# Designing a minibinder for a Bartonella short-chain dehydrogenase/reductase

Our target is the short-chain dehydrogenase/reductase SDR from Bartonella.

Target sequence: MFYITAATLPYLKKEIRADIINISSIWGVEYNPSLISYSSSKFAVEGYTGGLRLWGMPQNIRVCSIQVDKVNTDFRRNFKGFPEIPPENLAKMLHPDNIASAVNFILSSSNTAQISSIRLDVPLWYQV

Starting binder: MEIVKKTDKYTVIRYKTDDGSIVDILRGKNRVIIIIEEPDTDEEDRDDMYEIGEKIYELIDNR

In silico complex, binder last:
Amino acid sequence: MFYITAATLPYLKKEIRADIINISSIWGVEYNPSLISYSSSKFAVEGYTGGLRLWGMPQNIRVCSIQVDKVNTDFRRNFKGFPEIPPENLAKMLHPDNIASAVNFILSSSNTAQISSIRLDVPLWYQV
Amino acid sequence: MEIVKKTDKYTVIRYKTDDGSIVDILRGKNRVIIIIEEPDTDEEDRDDMYEIGEKIYELIDNR
């Protein structure tokens, strides 16, 4: 988290509009007893992002968190070391295009507003 | 900085942090876009970040 600030500072000039977009997790804003350690780390990321957002506003820097559930990617389709993911579960995941569309919406918004977060849930996980 | 992509509109600089986050810095003429992908696991290689990033760059290239 803090390494991100050090790596990005040389590129952040007040005369140049900047957008920082964190592809984060729904488990940074929701509780899951099966993911206590993971979710705790994601809550810290959301906390850091929020602080960075307030720091950035007077400096022509916008900061947004996109909170996503599982994404259907080549990594998930070919993940080794874990049981193979059933095809019906892959079909329920987000697609990379969903995240890309959210990024495009943030980048297309006027500079008069701060989009602070976008949450992308997977509705098919909640259907019985 | 490990990976560089260049187009006639922007330059992409990729930084991989010690905790496994991937930071892409897209430098354009009048704009800087920073995409941060936090690790889903502690694995150093994360292909889902590459696929999401490629879709983002496709949209930016088409603007």

All structures here are computed rather than measured, and each replacement's effect is inferred from those predictions.

## The helix, the N-terminus and strand 4

We begin with E51Y in the binder's helix, where glutamate touches target T73 and P96, hydrogen-bonds to D74's backbone and pairs with R77. The variant scores level with the start, which remains our template, the best design so far. Tyrosine lies against target T73 and F75, perhaps trading polar contacts for comparable packing.

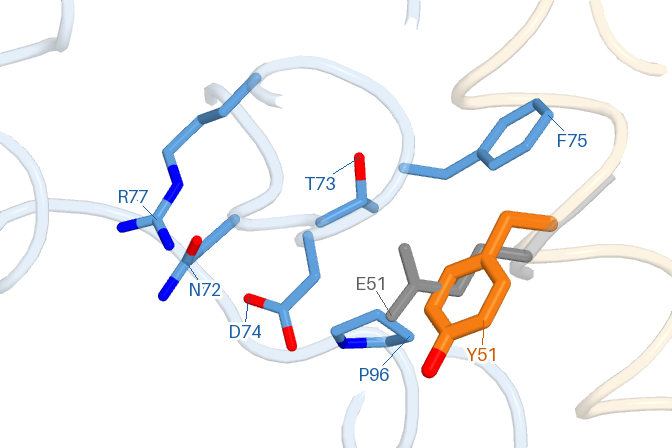
E51Y, with the old side chain gray, the new one orange, and target residues including T73, F75 and R77 blue. Each close-up shows one of several predicted models, with close polar atoms joined by dashes; the text counts only contacts that most of the models share.

Next comes M1S, at the binder's N-terminus, where methionine grazes target Y11. The modelled interface improves, and this becomes the template. Serine has no lasting target contact; binder V32 gains one with target A18, but the cause remains unclear.

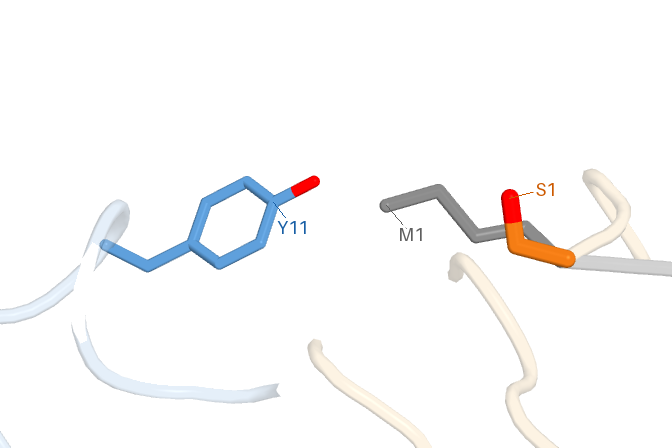
M1S near target Y11.

Now take E37F on strand 4, which pairs backbone to backbone with a target strand. The glutamate rests on target I23. This replacement is predicted to stabilize the complex, so we keep it. Phenylalanine meets the same isoleucine, whose nonpolar surface probably suits a ring better than a charge.

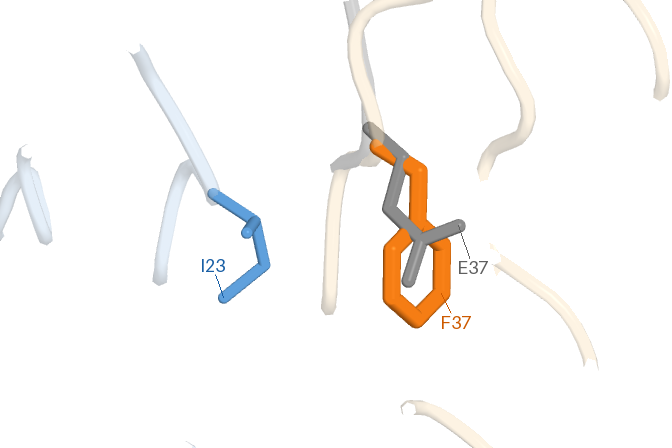
E37F beside target I23.

## Along the helix and around target L107

At the binder's C-terminus, R63L replaces an arginine that hydrogen-bonds to target N104 and S108. The prediction hardly moves, and the template stays. Leucine only brushes those residues, suggesting that the hydrogen bonds add little.

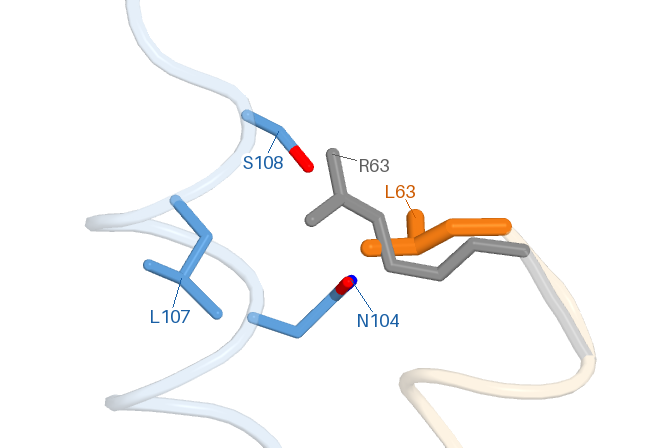
R63L with target N104, L107 and S108.

What about I56F, where the helix sits against target A100 and V103? The modelled interface deteriorates. Phenylalanine holds only the V103 contact, and binder I60 loses target L107. The larger ring may keep the helix from seating closely.

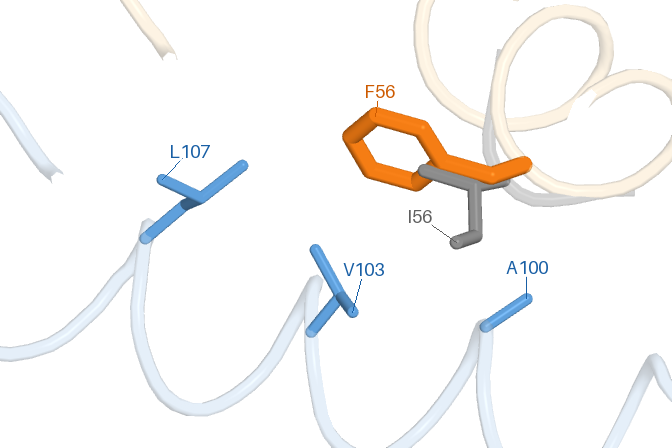
I56F with target A100, V103 and L107.

R63M returns us to the arginine bonded to target N104 and S108. It scores alongside the template and is set aside. Methionine skims those two and L107, so again the polar contacts look dispensable.

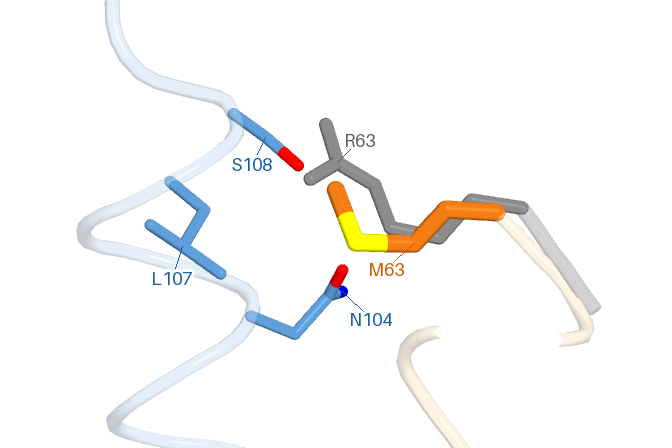
R63M with target N104, L107 and S108.

The next trial pairs R27K, on strand 3 against target Y11, with D48E, where the helix hydrogen-bonds to target T73 and touches F75. Predicted binding is about the same, and neither is kept. Lysine still meets Y11, while glutamate swaps the hydrogen bond for a salt bridge to target R76, possibly an even exchange.

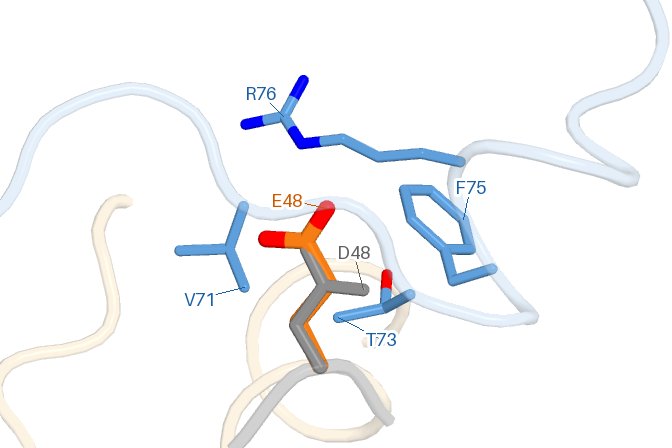
D48E among target T73, F75 and R76.

Now we combine R31Y with R63M. Binder R31, in the loop before strand 4, pairs with target D19 and bonds to L107's backbone, but lies near the target's positive R17 and R62. The pair scores level, leaving the template alone. Y31 grazes target I16 and R17, and M63 rests on L107. Relief from repulsion may offset the lost bonds.

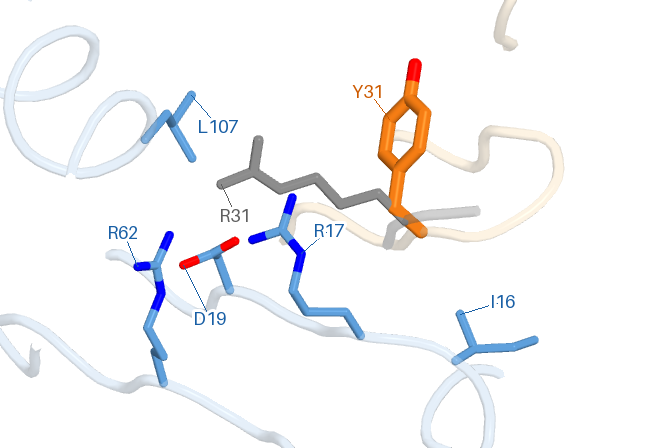
R31Y near target R17, D19, R62 and L107.

I60D changes a helix residue that leans on target L107. It is predicted to destabilize the complex. Aspartate finds no steady partner, and the likely cost is giving up hydrophobic packing while placing a charge near leucine.

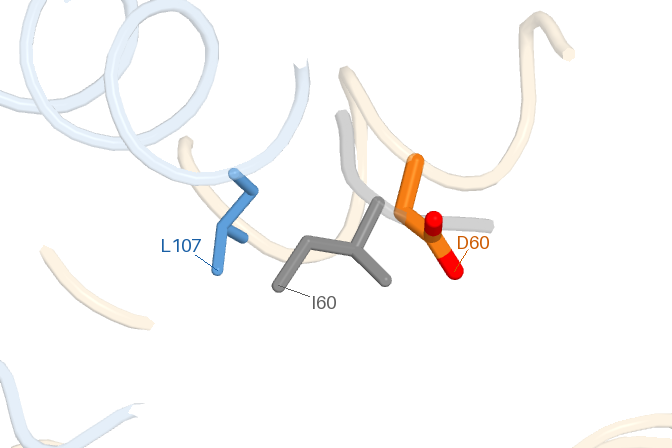
I60D near target L107.

Consider I25L with R31F. Binder I25, on strand 3, touches target T8 and Y11; R31 has its bonds to target D19 and L107. The modelled interface is comparable, so the template stands. Leucine retains only Y11, and phenylalanine brushes target I16 and R17. Removing the arginine may again cancel both attraction and repulsion.

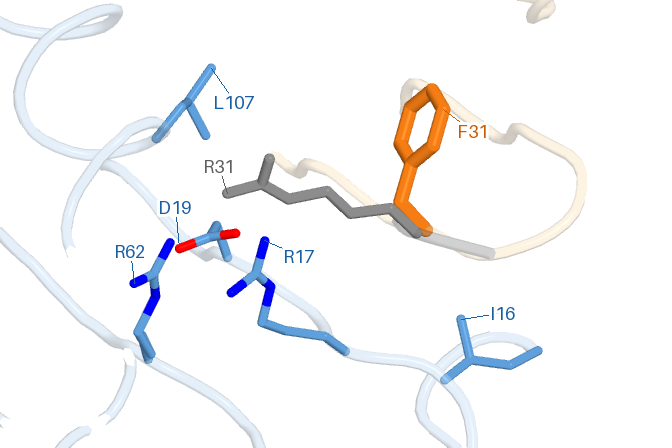
R31F near target I16, R17, D19 and L107.

## Strand 4, its flanking loops and the helix

T41D, in the loop after strand 4, comes with G53A in the helix. Neither original residue touches the target consistently. The variant is expected to be a stronger binder, and both replacements enter the template. D41 meets target Y38, and binder E38 gains a backbone hydrogen bond to target I23. Alanine makes no steady contact but may stiffen the helix. We cannot divide the credit here.

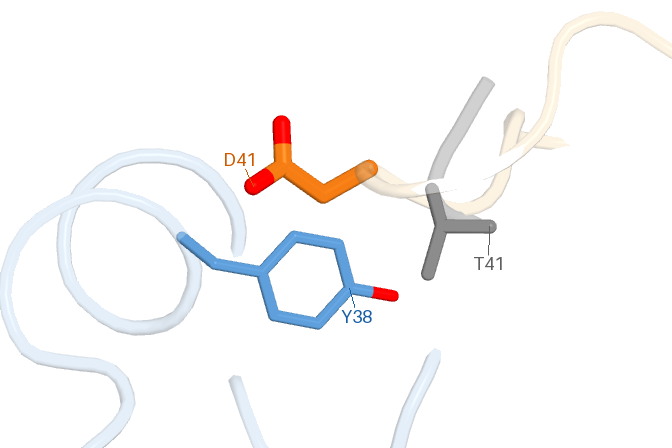
T41D beside target Y38.

Then R31I and D41T replace the arginine paired with target D19 and the aspartate against target Y38. This scores below the template. Isoleucine only skims target I16 and R17, and threonine lets go of Y38. Since other replacements of R31 are tolerated, we might suspect position 41, though isoleucine could carry its own cost.

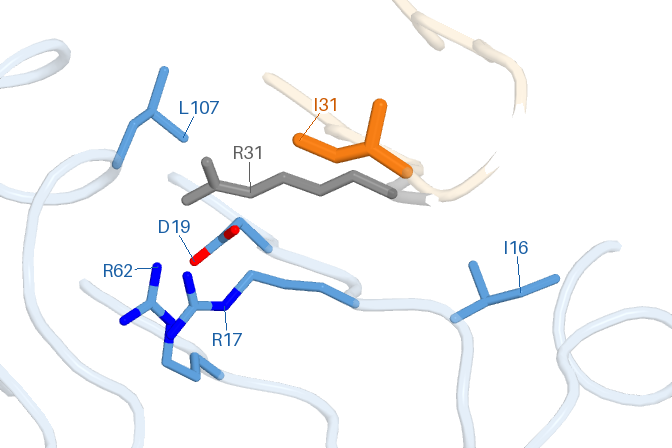
R31I near target I16, R17, D19 and L107.

Back on the helix, E51K reverses a charge that touches target T73 and P96 and bonds to the backbone of acidic D74. The prediction is essentially unchanged, and glutamate stays. Lysine contacts only T73, so lost contacts may balance reduced repulsion.

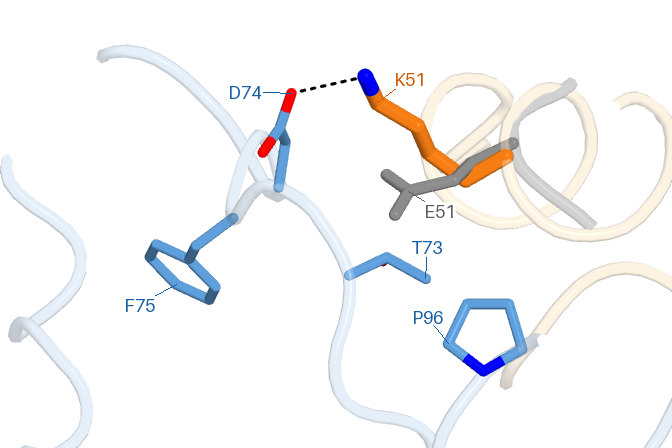
E51K among target T73, D74 and P96.

On strand 4, I33Y enlarges a side chain resting against target L107. We get a weaker predicted binder. Tyrosine still reaches L107, so the contacts offer no clear explanation; a rigid ring may fit awkwardly.

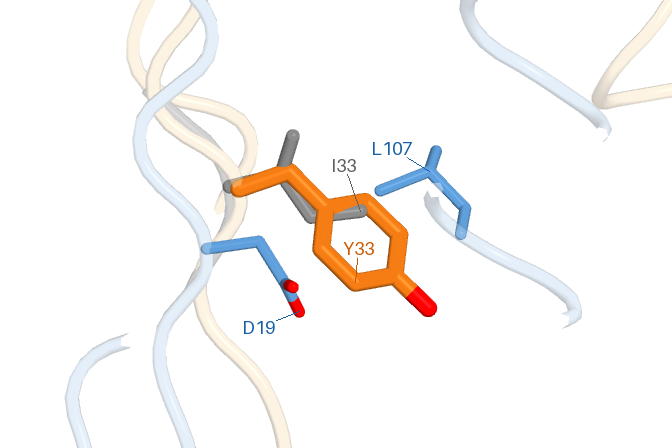
I33Y with target D19 and L107.

Try I33R at that same contact with target L107. It scores about even, and isoleucine remains. Arginine also lies against L107, perhaps because its flexible stem adapts where a ring cannot.

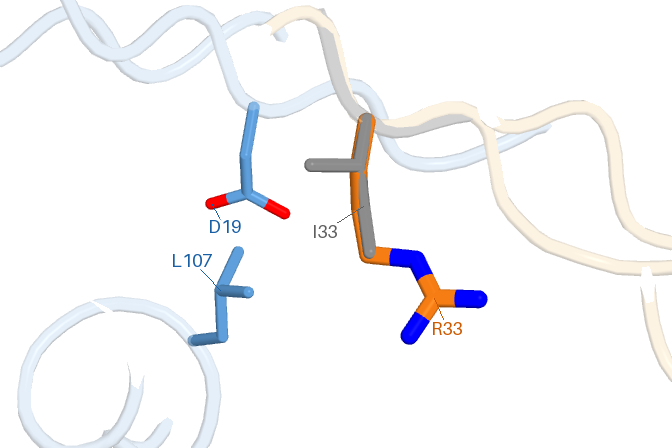
I33R with target D19 and L107.

Next, P39V alters a loop residue whose backbone bonds to target K42, while L59A shortens a helix residue touching target A100. The modelled interface holds steady, and neither is adopted. Valine grazes K42 and alanine grazes target A100 and N104, suggesting that neither original side chain is essential.

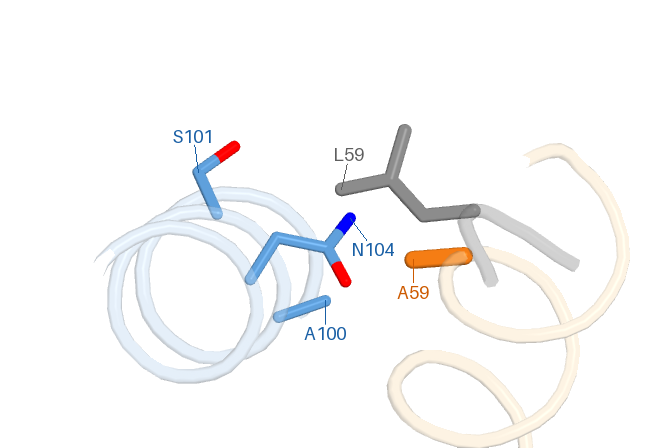
L59A near target A100, S101 and N104.

## Strands 3 and 4 and their neighbours

V23E, where strand 3 lightly touches target T8, is paired with I60V, where the helix meets target L107. Together they are predicted to destabilize the complex. Glutamate bonds to the backbone of target I4 and T5, but binder I25 and I34 lose target T8, and V60 scarcely reaches L107. Looser packing at either site could be responsible.

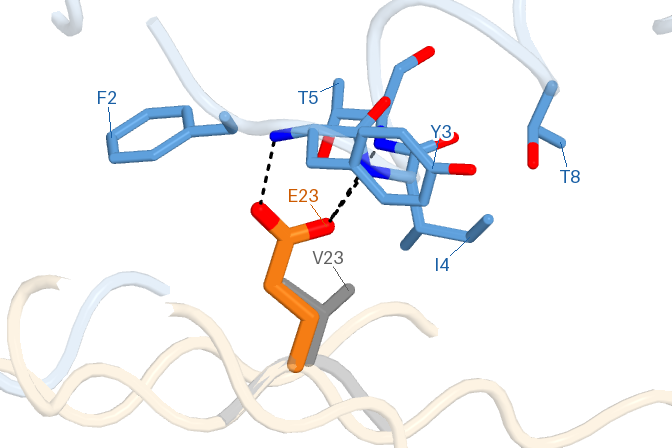
V23E near target I4, T5 and T8.

V23L alone changes that same valine at the edge of target T8. It scores with the template and is not carried forward. Leucine settles against target I4 and T8, yet extra packing here apparently buys little.

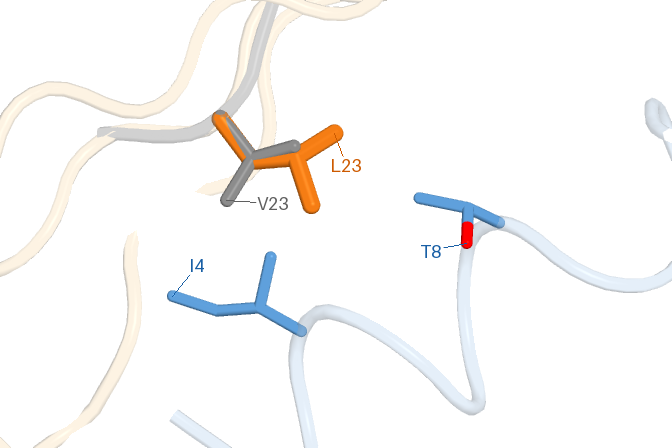
V23L beside target I4 and T8.

With F37T, we revisit the strand 4 ring lying on target I23. The variant is expected to be a weaker binder. Threonine hardly reaches I23, and binder I35 loses it too. Taken with E37F, this suggests that the position benefits from both size and nonpolar character.

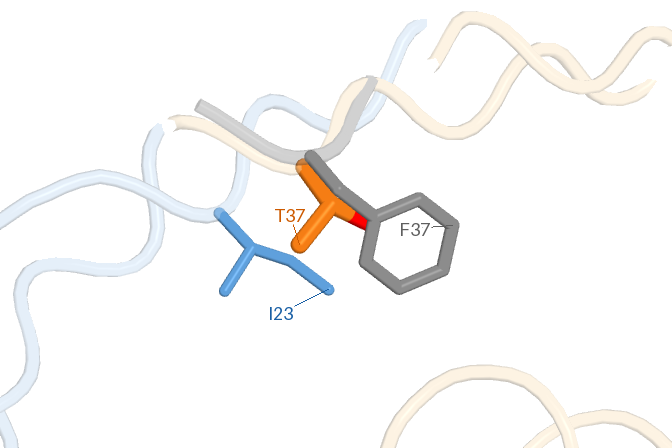
F37T beside target I23.

## The interface as a whole

The best design carries M1S, E37F, T41D and G53A. It scores far above the start, and its interface is confidently predicted.

Final binder: SEIVKKTDKYTVIRYKTDDGSIVDILRGKNRVIIIIFEPDDDEEDRDDMYEIAEKIYELIDNR

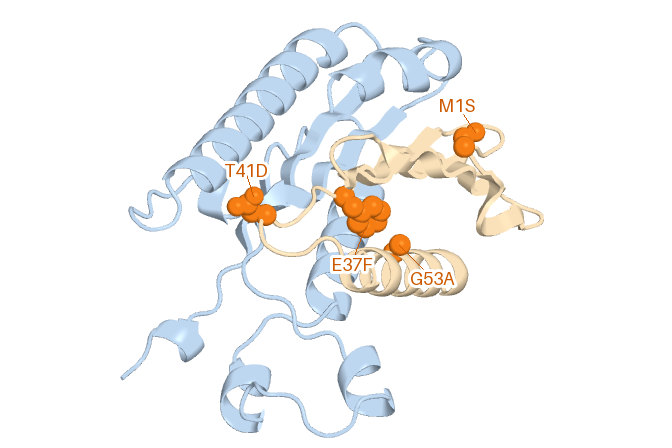
The final complex, with the target pale blue, the binder pale orange, and side chains differing from the start as orange spheres.

So what does this target want? The predictions favor a binder strand, here residues 32 to 38, that pairs with the target's backbone from R17 to I23. Its side chains are largely hydrophobic: I34 meets target T8 and I20, I36 meets target I4, and I35 and a large nonpolar residue at 37 cover target I23.

On the helix, they favor isoleucine at 56, against target A100 and V103, and at 60, against target L107. They also favor serine over methionine at the binder's N-terminus, and D41, beside target Y38, together with A53. Binder positions 51 and 63 tolerate quite different chemistry.

What should we avoid? The predictions argue against phenylalanine at binder position 56, tyrosine at 33, aspartate at 60, and small polar or acidic residues at 37. They also disfavor V23E with I60V, and R31I with D41T, though those replacements are judged only as pairs.